The binder covered a surface of a DNA-binding protein from Actinomycetota, possibly one domain of a larger chain. That surface was formed by helices bearing a mix of nonpolar and charged side chains, together with an adjoining strand. The binder met it with its first two helices and a short strand near its C-terminus.

Target sequence: MSTAALETEQTVALFERIDTLEDVAQRVDEGDRVKLQRVVREELAASPPVRPVAAARVLDLSEKTIRTWVAEGVLQRADTQSPRLLLDTNVLHAVANIVKELRAAGQTRALLDEVHRRLVDATWLERDDLADSLSQMCRGDLTVRIPKSD

Starting binder sequence: SEEEERERKRRAAIAVIYIIKKLAEEDPKYDELYLELAKIFIKYRNSPKLFEKVMKAAREHGIEVTLKQ

Modelled complex:
Amino acid sequence: MSTAALETEQTVALFERIDTLEDVAQRVDEGDRVKLQRVVREELAASPPVRPVAAARVLDLSEKTIRTWVAEGVLQRADTQSPRLLLDTNVLHAVANIVKELRAAGQTRALLDEVHRRLVDATWLERDDLADSLSQMCRGDLTVRIPKSD
Amino acid sequence: SEEEERERKRRAAIAVIYIIKKLAEEDPKYDELYLELAKIFIKYRNSPKLFEKVMKAAREHGIEVTLKQ
Repeated sequence: MSTAALETEQTVALFERIDTLEDVAQRVDEGDRVKLQRVVREELAASPPVRPVAAARVLDLSEKTIRTWVAEGVLQRADTQSPRLLLDTNVLHAVANIVKELRAAGQTRALLDEVHRRLVDATWLERDDLADSLSQMCRGDLTVRIPKSD
Repeated sequence: SEEEERERKRRAAIAVIYIIKKLAEEDPKYDELYLELAKIFIKYRNSPKLFEKVMKAAREHGIEVTLKQ
């Protein structure tokens, strides 16, 4: 088994363990959930950036699709000095959870579109950006006019 | 300053996206515009091009947007 193939299997195994930990975390009390979530964070922080072939296995998508999702900004290049495309593990984890939820709900068509919608929703958790934007509108600096419906 | 104008345009883009999101929740004719804006936001979130991309898409759908100079 090549080094790249070994790294791929290690990454797949990591995400399977994380999935198991997070499944259990949903069914335990808050104190135990916090402990499990800490282990998940530690496992992700210890993981090296992920090769596209490994991300494809984790998400059950083609490598072509992975590269498309990087181009669309859904997956992010890791901050490394490597000339190779390596993916940010925390972003991959967030996307994997969204994809898991969408697939569990039966969403198989237009998966990328729904991932965009879910990521925008998650971004609103950075409330400083939204609060400042709404304040700018209230001050009259920005005008948005919706045409009448006929 | 240049940084101030960039931040002002970023905030304006975010406000437009938020407004269209709320419209799409009430009126499905805005669903396609909101999806287009969501794609633009995710792709250009940290880019100085965000504002121009958002304004272009909104205006192509008949939404008048004016950012005060």

All structures and binding outcomes here were computed predictions, and none was measured. Each candidate was built on the reference, the best design up to that point, and compared with it. Substitutions always refer to the binder.

## Candidate 1: R8Y/D31P/L67A

Binder Arg8, in the first helix, formed a backbone hydrogen bond with target Gln136. Asp31, in the second helix, grazed target Arg117, and Leu67, in the strand, rested against target Leu142. With R8Y/D31P/L67A logged, predicted affinity for the target worsened sharply.

The candidate could not be placed reliably on the target. Proline may have disturbed the helix, and alanine would offer Leu142 less nonpolar surface, but these effects could not be separated.

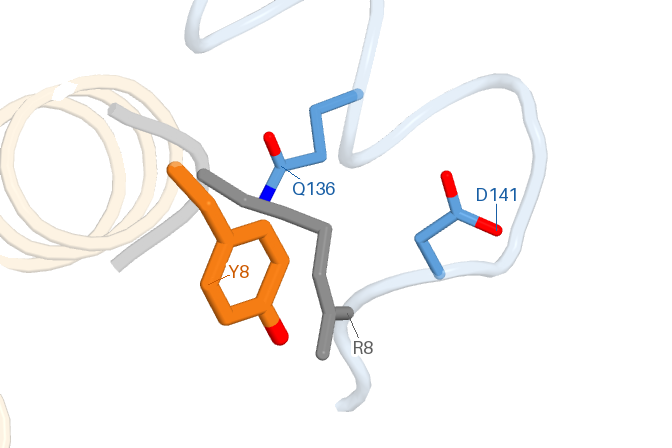
R8Y overlaid on the earlier pose near target Gln136 and Asp141, with the old side chain gray, the new one orange and target residues blue. Dashes in these pictures mark polar contacts in a single prediction; the text counts only contacts that most of the models share.

## Candidate 2: A15T

Binder Ala15, in the first helix, lay against target Ser133. When A15T was introduced into the reference, predicted binding was left essentially unchanged.

Threonine hydrogen-bonded to the Ser133 backbone and also reached target Met137 and Leu142, while binder Ala12 gained a backbone hydrogen bond with Gln136. Threonine's poorer fit in helices may have offset these gains. The substitution was not kept.

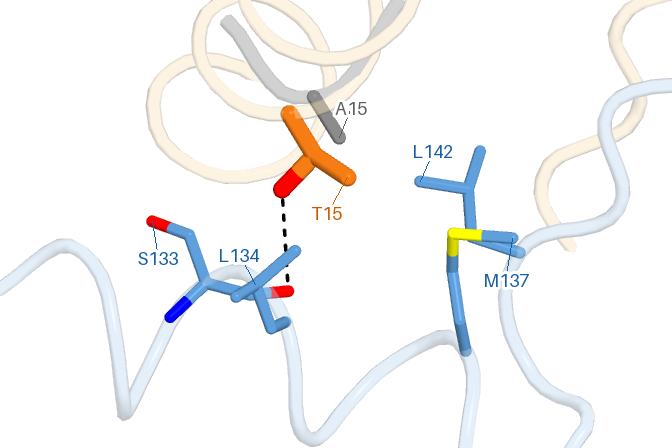
A15T with target Ser133, Leu134, Met137 and Leu142.

## Candidate 3: I63E

Binder Ile63, in the loop before the strand, made a nonpolar contact with target Ile146. On I63E, the prediction was that binding went down steeply.

No dependable pose emerged. Glutamate probably suited the site poorly because a charge is costly to bury against isoleucine. It may also have unsettled the approach to the binder's strand.

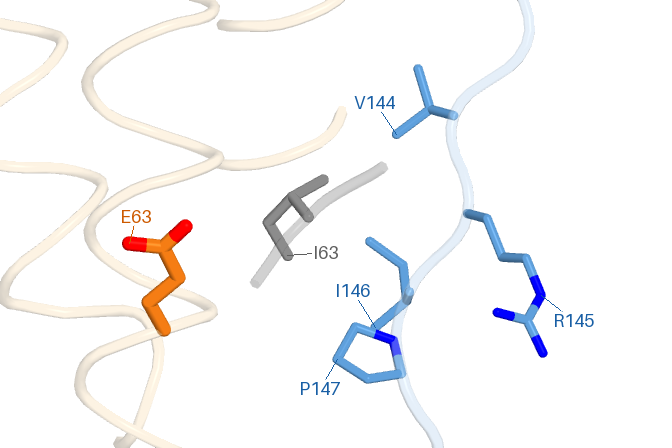
I63E overlaid on the earlier pose beside target Val144, Arg145, Ile146 and Pro147.

## Candidate 4: F41R

Binder Phe41, in the second helix, leaned on target Thr123. With F41R introduced, the computed affinity held steady.

Arginine touched target Val120 and formed a salt bridge with Asp129. Elsewhere, binder Tyr34 gained a hydrogen bond to target Trp124, Ala38 met Val120, and Arg45 bonded to the Gly73 backbone. These contacts may only have compensated for the lost ring, and the reference stayed as it was.

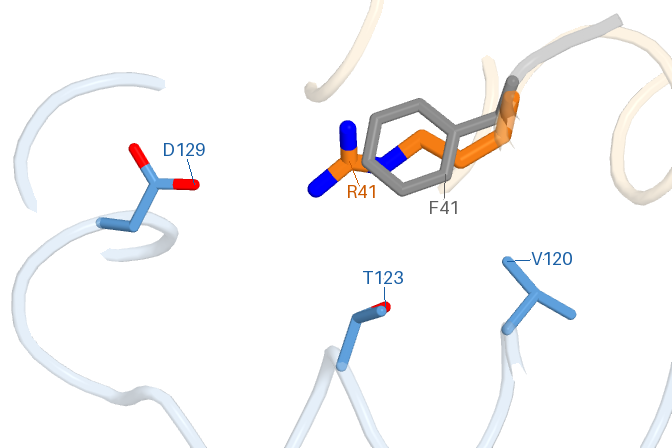
F41R with target Val120, Thr123 and Asp129.

## Candidate 5: K21G

Binder Lys21, in the first helix, formed a salt bridge with target Asp121 and lay along Trp124. Once K21G was logged, predicted affinity worsened.

The modelled placement became uncertain. Glycine has no side chain to cover the tryptophan and tends to loosen helices, either of which could explain the loss.

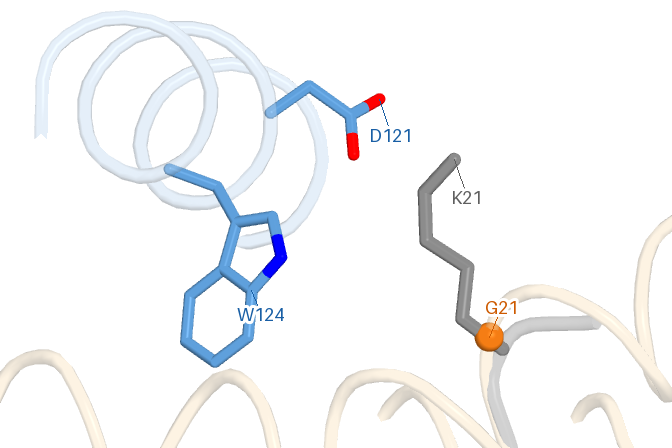
K21G with target Asp121 and Trp124.

## Candidate 6: R8P/A12E/D31E

Binder Arg8 had its backbone hydrogen bond with target Gln136, Ala12 in the same helix touched Leu142, and Asp31 brushed Arg117. When R8P/A12E/D31E went into the reference, modelled binding was weakened.

The complex had no trustworthy arrangement. A helical proline and a charge beside Leu142 were both plausible causes, though neither was tested alone.

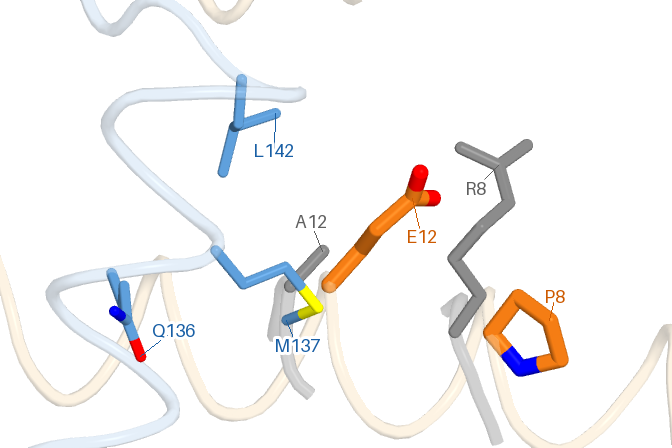
A12E and R8P with target Gln136, Met137 and Leu142.

## Candidate 7: I14Y/L35D/L67H

Binder Ile14, in the first helix, contacted target Leu130 and Ser133. Leu35, in the second, lay against Asp113 and Arg117, and Leu67 against Leu142. For I14Y/L35D/L67H, predicted binding dropped a long way.

No pose could be assigned with confidence. Aspartate at 35 may have been repelled by Asp113, histidine may have served Leu142 poorly, and tyrosine may have crowded its site. The first three-substitution candidate had also lost Leu67, which was suggestive without isolating it.

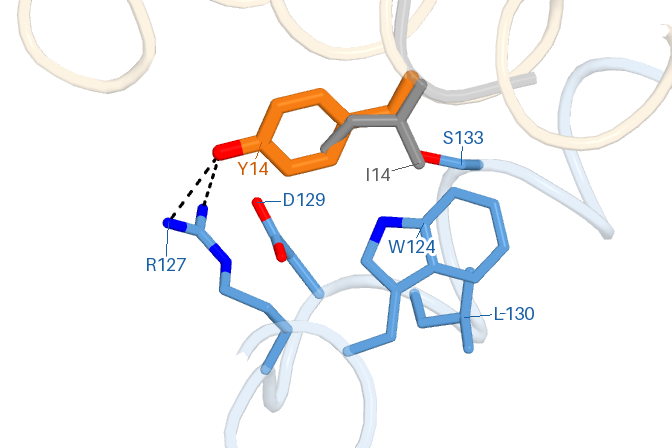
I14Y with target Trp124, Arg127, Asp129, Leu130 and Ser133.

## Candidate 8: H61Y

Binder His61, in the third helix, had no persistent contact with the target. With H61Y introduced, the predicted affinity rose.

Tyrosine only skimmed target Pro147, and binder Ala38 gained a contact with Val120. So light a touch hardly explained the gain, which may have come from better seating of the binder's helices. This candidate became the reference.

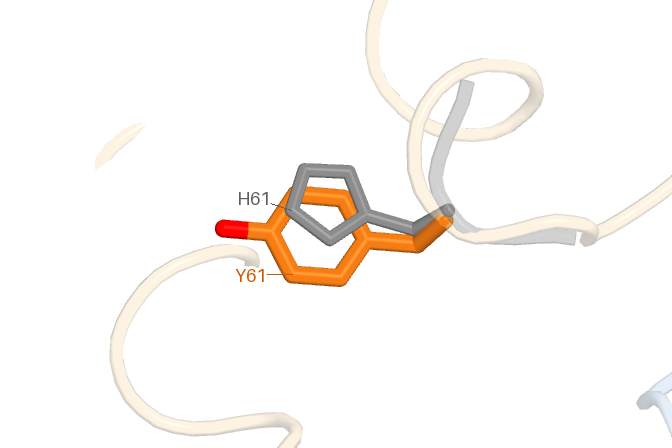
H61Y, with no target residue near enough to be drawn.

## Candidate 9: R10I

Binder Arg10, in the first helix, formed a salt bridge with target Asp129. With R10I logged, computed affinity improved.

Isoleucine made no lasting target contact, so the contacts did not account for the result. Exposed salt bridges are often worth little, and removing one charge from an arginine- and lysine-rich stretch may have eased repulsion within the helix. R10I was carried forward alongside H61Y.

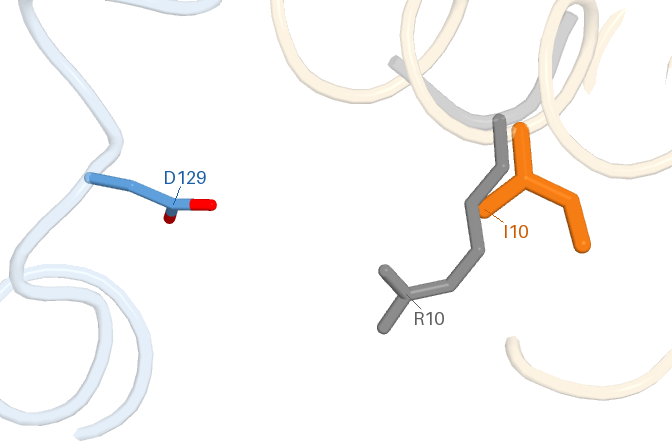
R10I with target Asp129.

## Candidate 10: E7A

Binder Glu7, early in the first helix, did not regularly touch the target. When E7A was added to the reference, predicted binding was essentially unchanged.

Alanine also stayed clear of the target, as expected of a position outside the interface. The substitution was not adopted.

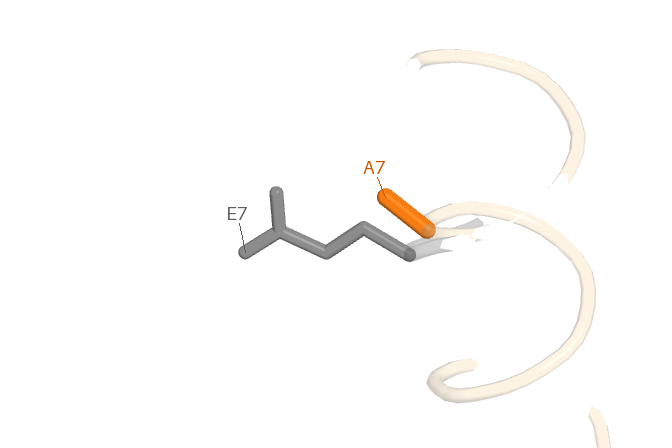
E7A, with no target residue close enough to be shown.

## Candidate 11: A24K/F41K/L50Y

Binder Phe41 now touched both target Val120 and Thr123. Ala24, in the first helix, and Leu50, in the third, had no consistent target contact. On A24K/F41K/L50Y, the prediction was that binding stayed put.

Lys41 kept both contacts and added a hydrogen bond to Thr123, and binder Ile14 picked up target Ser133. Lys24 and Tyr50 remained off the interface. Lysine's hydrocarbon stem apparently stood in for the ring in this setting. None of these substitutions was retained from this candidate.

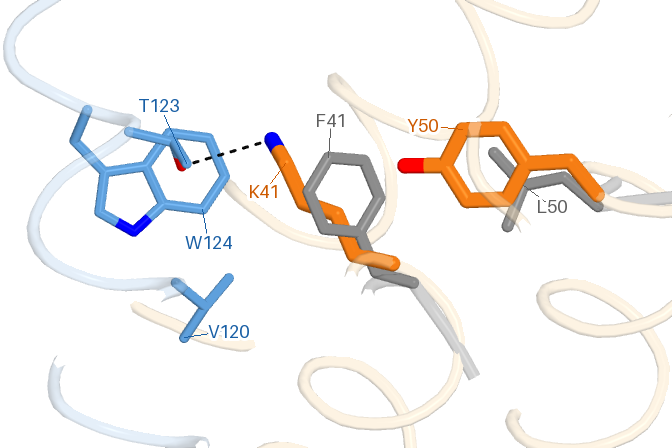
F41K and L50Y with target Val120, Thr123 and Trp124.

## Candidate 12: F41K

Here the only substitution was at binder Phe41, which lay against target Val120 and Thr123. With F41K introduced alone, the modelled affinity fell.

Lysine held Val120 but not Thr123. Binder Ala15 gained target Met137, while Ala38 lost His116 and Ile42 lost Val74, suggesting that the second helix sat less snugly. The contrast with the previous candidate implied that lysine's effect depended on the surrounding sequence.

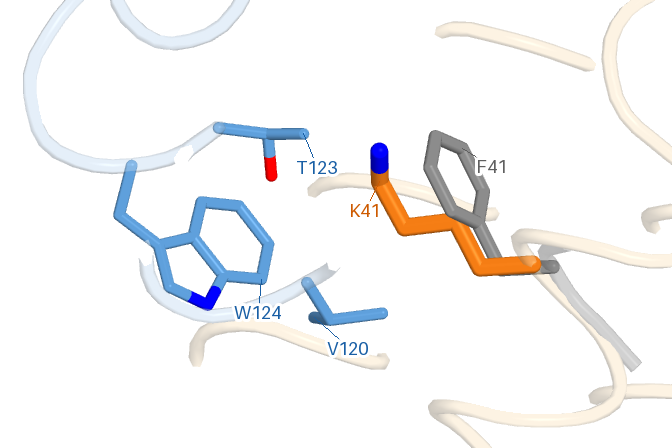
F41K with target Val120, Thr123 and Trp124.

## Candidate 13: Y61F

Binder Tyr61 made only glancing contact with target Pro147. Once Y61F was logged, predicted affinity worsened.

Phenylalanine no longer reached the target consistently. Since both histidine and phenylalanine fared worse than tyrosine, a ring alone seemed insufficient. The hydroxyl probably mattered, although no hydrogen bond to the target was seen to explain why.

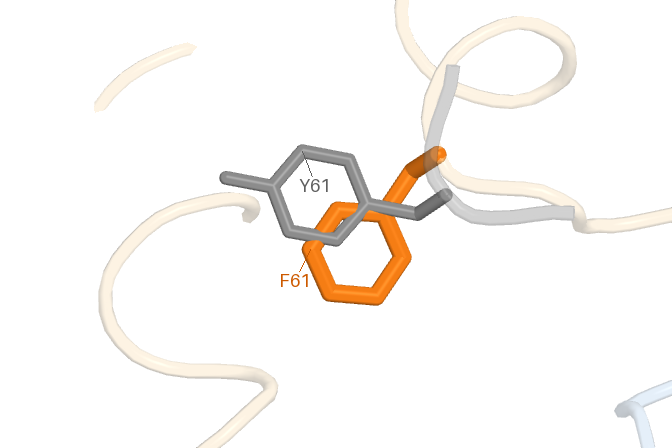
Y61F, with no target residue within drawing range.

## Candidate 14: I14D/K21Y/F41K

In the reference, binder Ile14 and Lys21 both lay against target Trp124, and Phe41 against Val120 and Thr123. When I14D/K21Y/F41K was introduced, predicted binding was improved.

Tyr21 kept the Trp124 contact, Asp14 only brushed that residue, and Lys41 touched Val120. Binder Arg45 gained a hydrogen bond to the target's Gly73 backbone. Aromatic contact between Tyr21 and Trp124 was a plausible benefit, but it was not isolated. F41K had been unfavorable alone, so its presence here was no evidence that it helped. All three substitutions entered the reference.

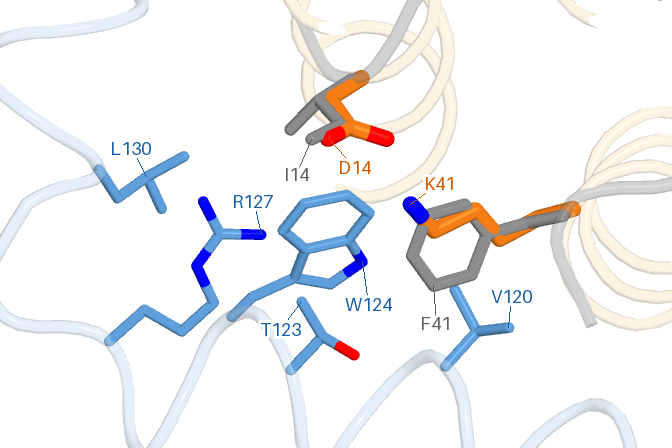
I14D and F41K with target Val120, Thr123, Trp124, Arg127 and Leu130.

## Candidate 15: I42V

Binder Ile42, in the second helix, nestled among target Gly73, Val74, His116, Leu119 and Val120. For I42V, computed binding stayed about where it was.

The shorter valine kept Gly73, Val74 and His116 but lost Leu119 and Val120, while binder Phe51 gained target Leu142. The site appeared to tolerate a slightly smaller branched side chain. The reference kept isoleucine.

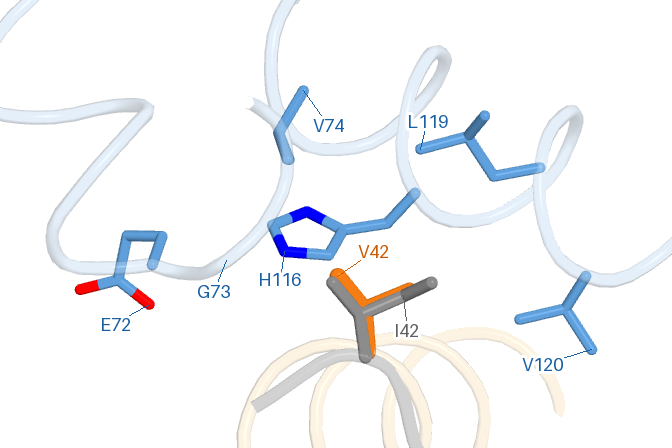
I42V with target Glu72, Gly73, Val74, His116, Leu119 and Val120.

## Candidate 16: Y21F/Y34W/T66S

Binder Tyr21 rested on target Trp124. Tyr34, in the second helix, lay against Arg117 and Val120 and hydrogen-bonded to Asp121 and Trp124. Thr66, in the strand, paired with target Thr143 through the backbone. With Y21F/Y34W/T66S introduced, the predicted affinity fell.

Phe21 left Trp124 and only grazed Asp121, and Trp34 retained just Val120. Ser66 preserved the backbone pairing, and binder Phe51 gained target Leu142. The lost tyrosine interactions were the likeliest cause, though the blame could not be divided. The candidate was set aside.

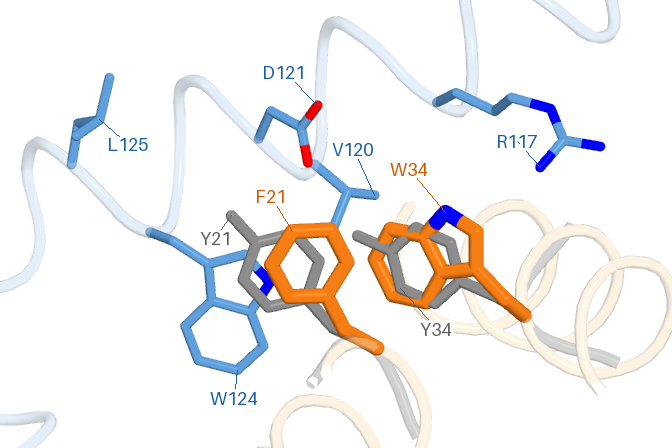
Y34W and Y21F with target Arg117, Val120, Asp121, Trp124 and Leu125.

## The best design and the target's preferences

Candidate 14 was the best overall, carrying R10I/I14D/K21Y/F41K/H61Y. Its predicted binding was far better than that of the starting design, and its interface was modelled with confidence.

Final binder sequence: SEEEERERKIRAADAVIYIIYKLAEEDPKYDELYLELAKIKIKYRNSPKLFEKVMKAAREYGIEVTLKQ

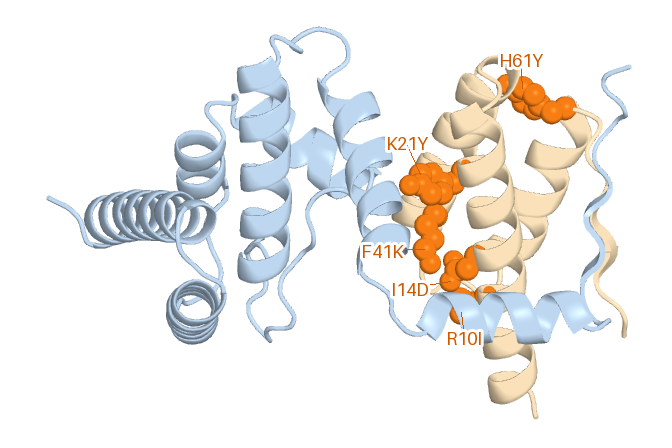
The whole final complex, with the target pale blue, the binder pale orange and side chains that differ from the start as orange spheres.

The predictions favored covering target Trp124, which binder Ile17, Tyr18 and Tyr21 did together, with Tyr34 hydrogen-bonding to it and to Asp121. Along the second helix, the favored design placed nonpolar Leu35 and small Ala38 against the target's helical face, positive Lys39 by Asp113, and a branched nonpolar residue at 42, either isoleucine or valine.

At the target's strand, the predictions favored backbone pairing of binder Glu64, Thr66 and Lys68 with Arg145, Thr143 and Asp141. Nonpolar side chains flanked it: binder Val16 and Leu67 against Leu142, Ile19 against Val144, and Leu23 and Ile63 against Ile146. Many of these positions were never varied alone, so their support came mainly from the modelled structure. Tyrosine at 61 and isoleucine at 10 were favored despite little or no direct contact, while position 41 depended on context.

The predictions argued most directly against glutamate at 63, glycine at 21 and phenylalanine at 61. More tentatively, from combined substitutions, they disfavored helical prolines, acidic residues at 12 or 35, and replacing Tyr34 or Leu67. Extra contacts alone did not reliably improve predicted binding.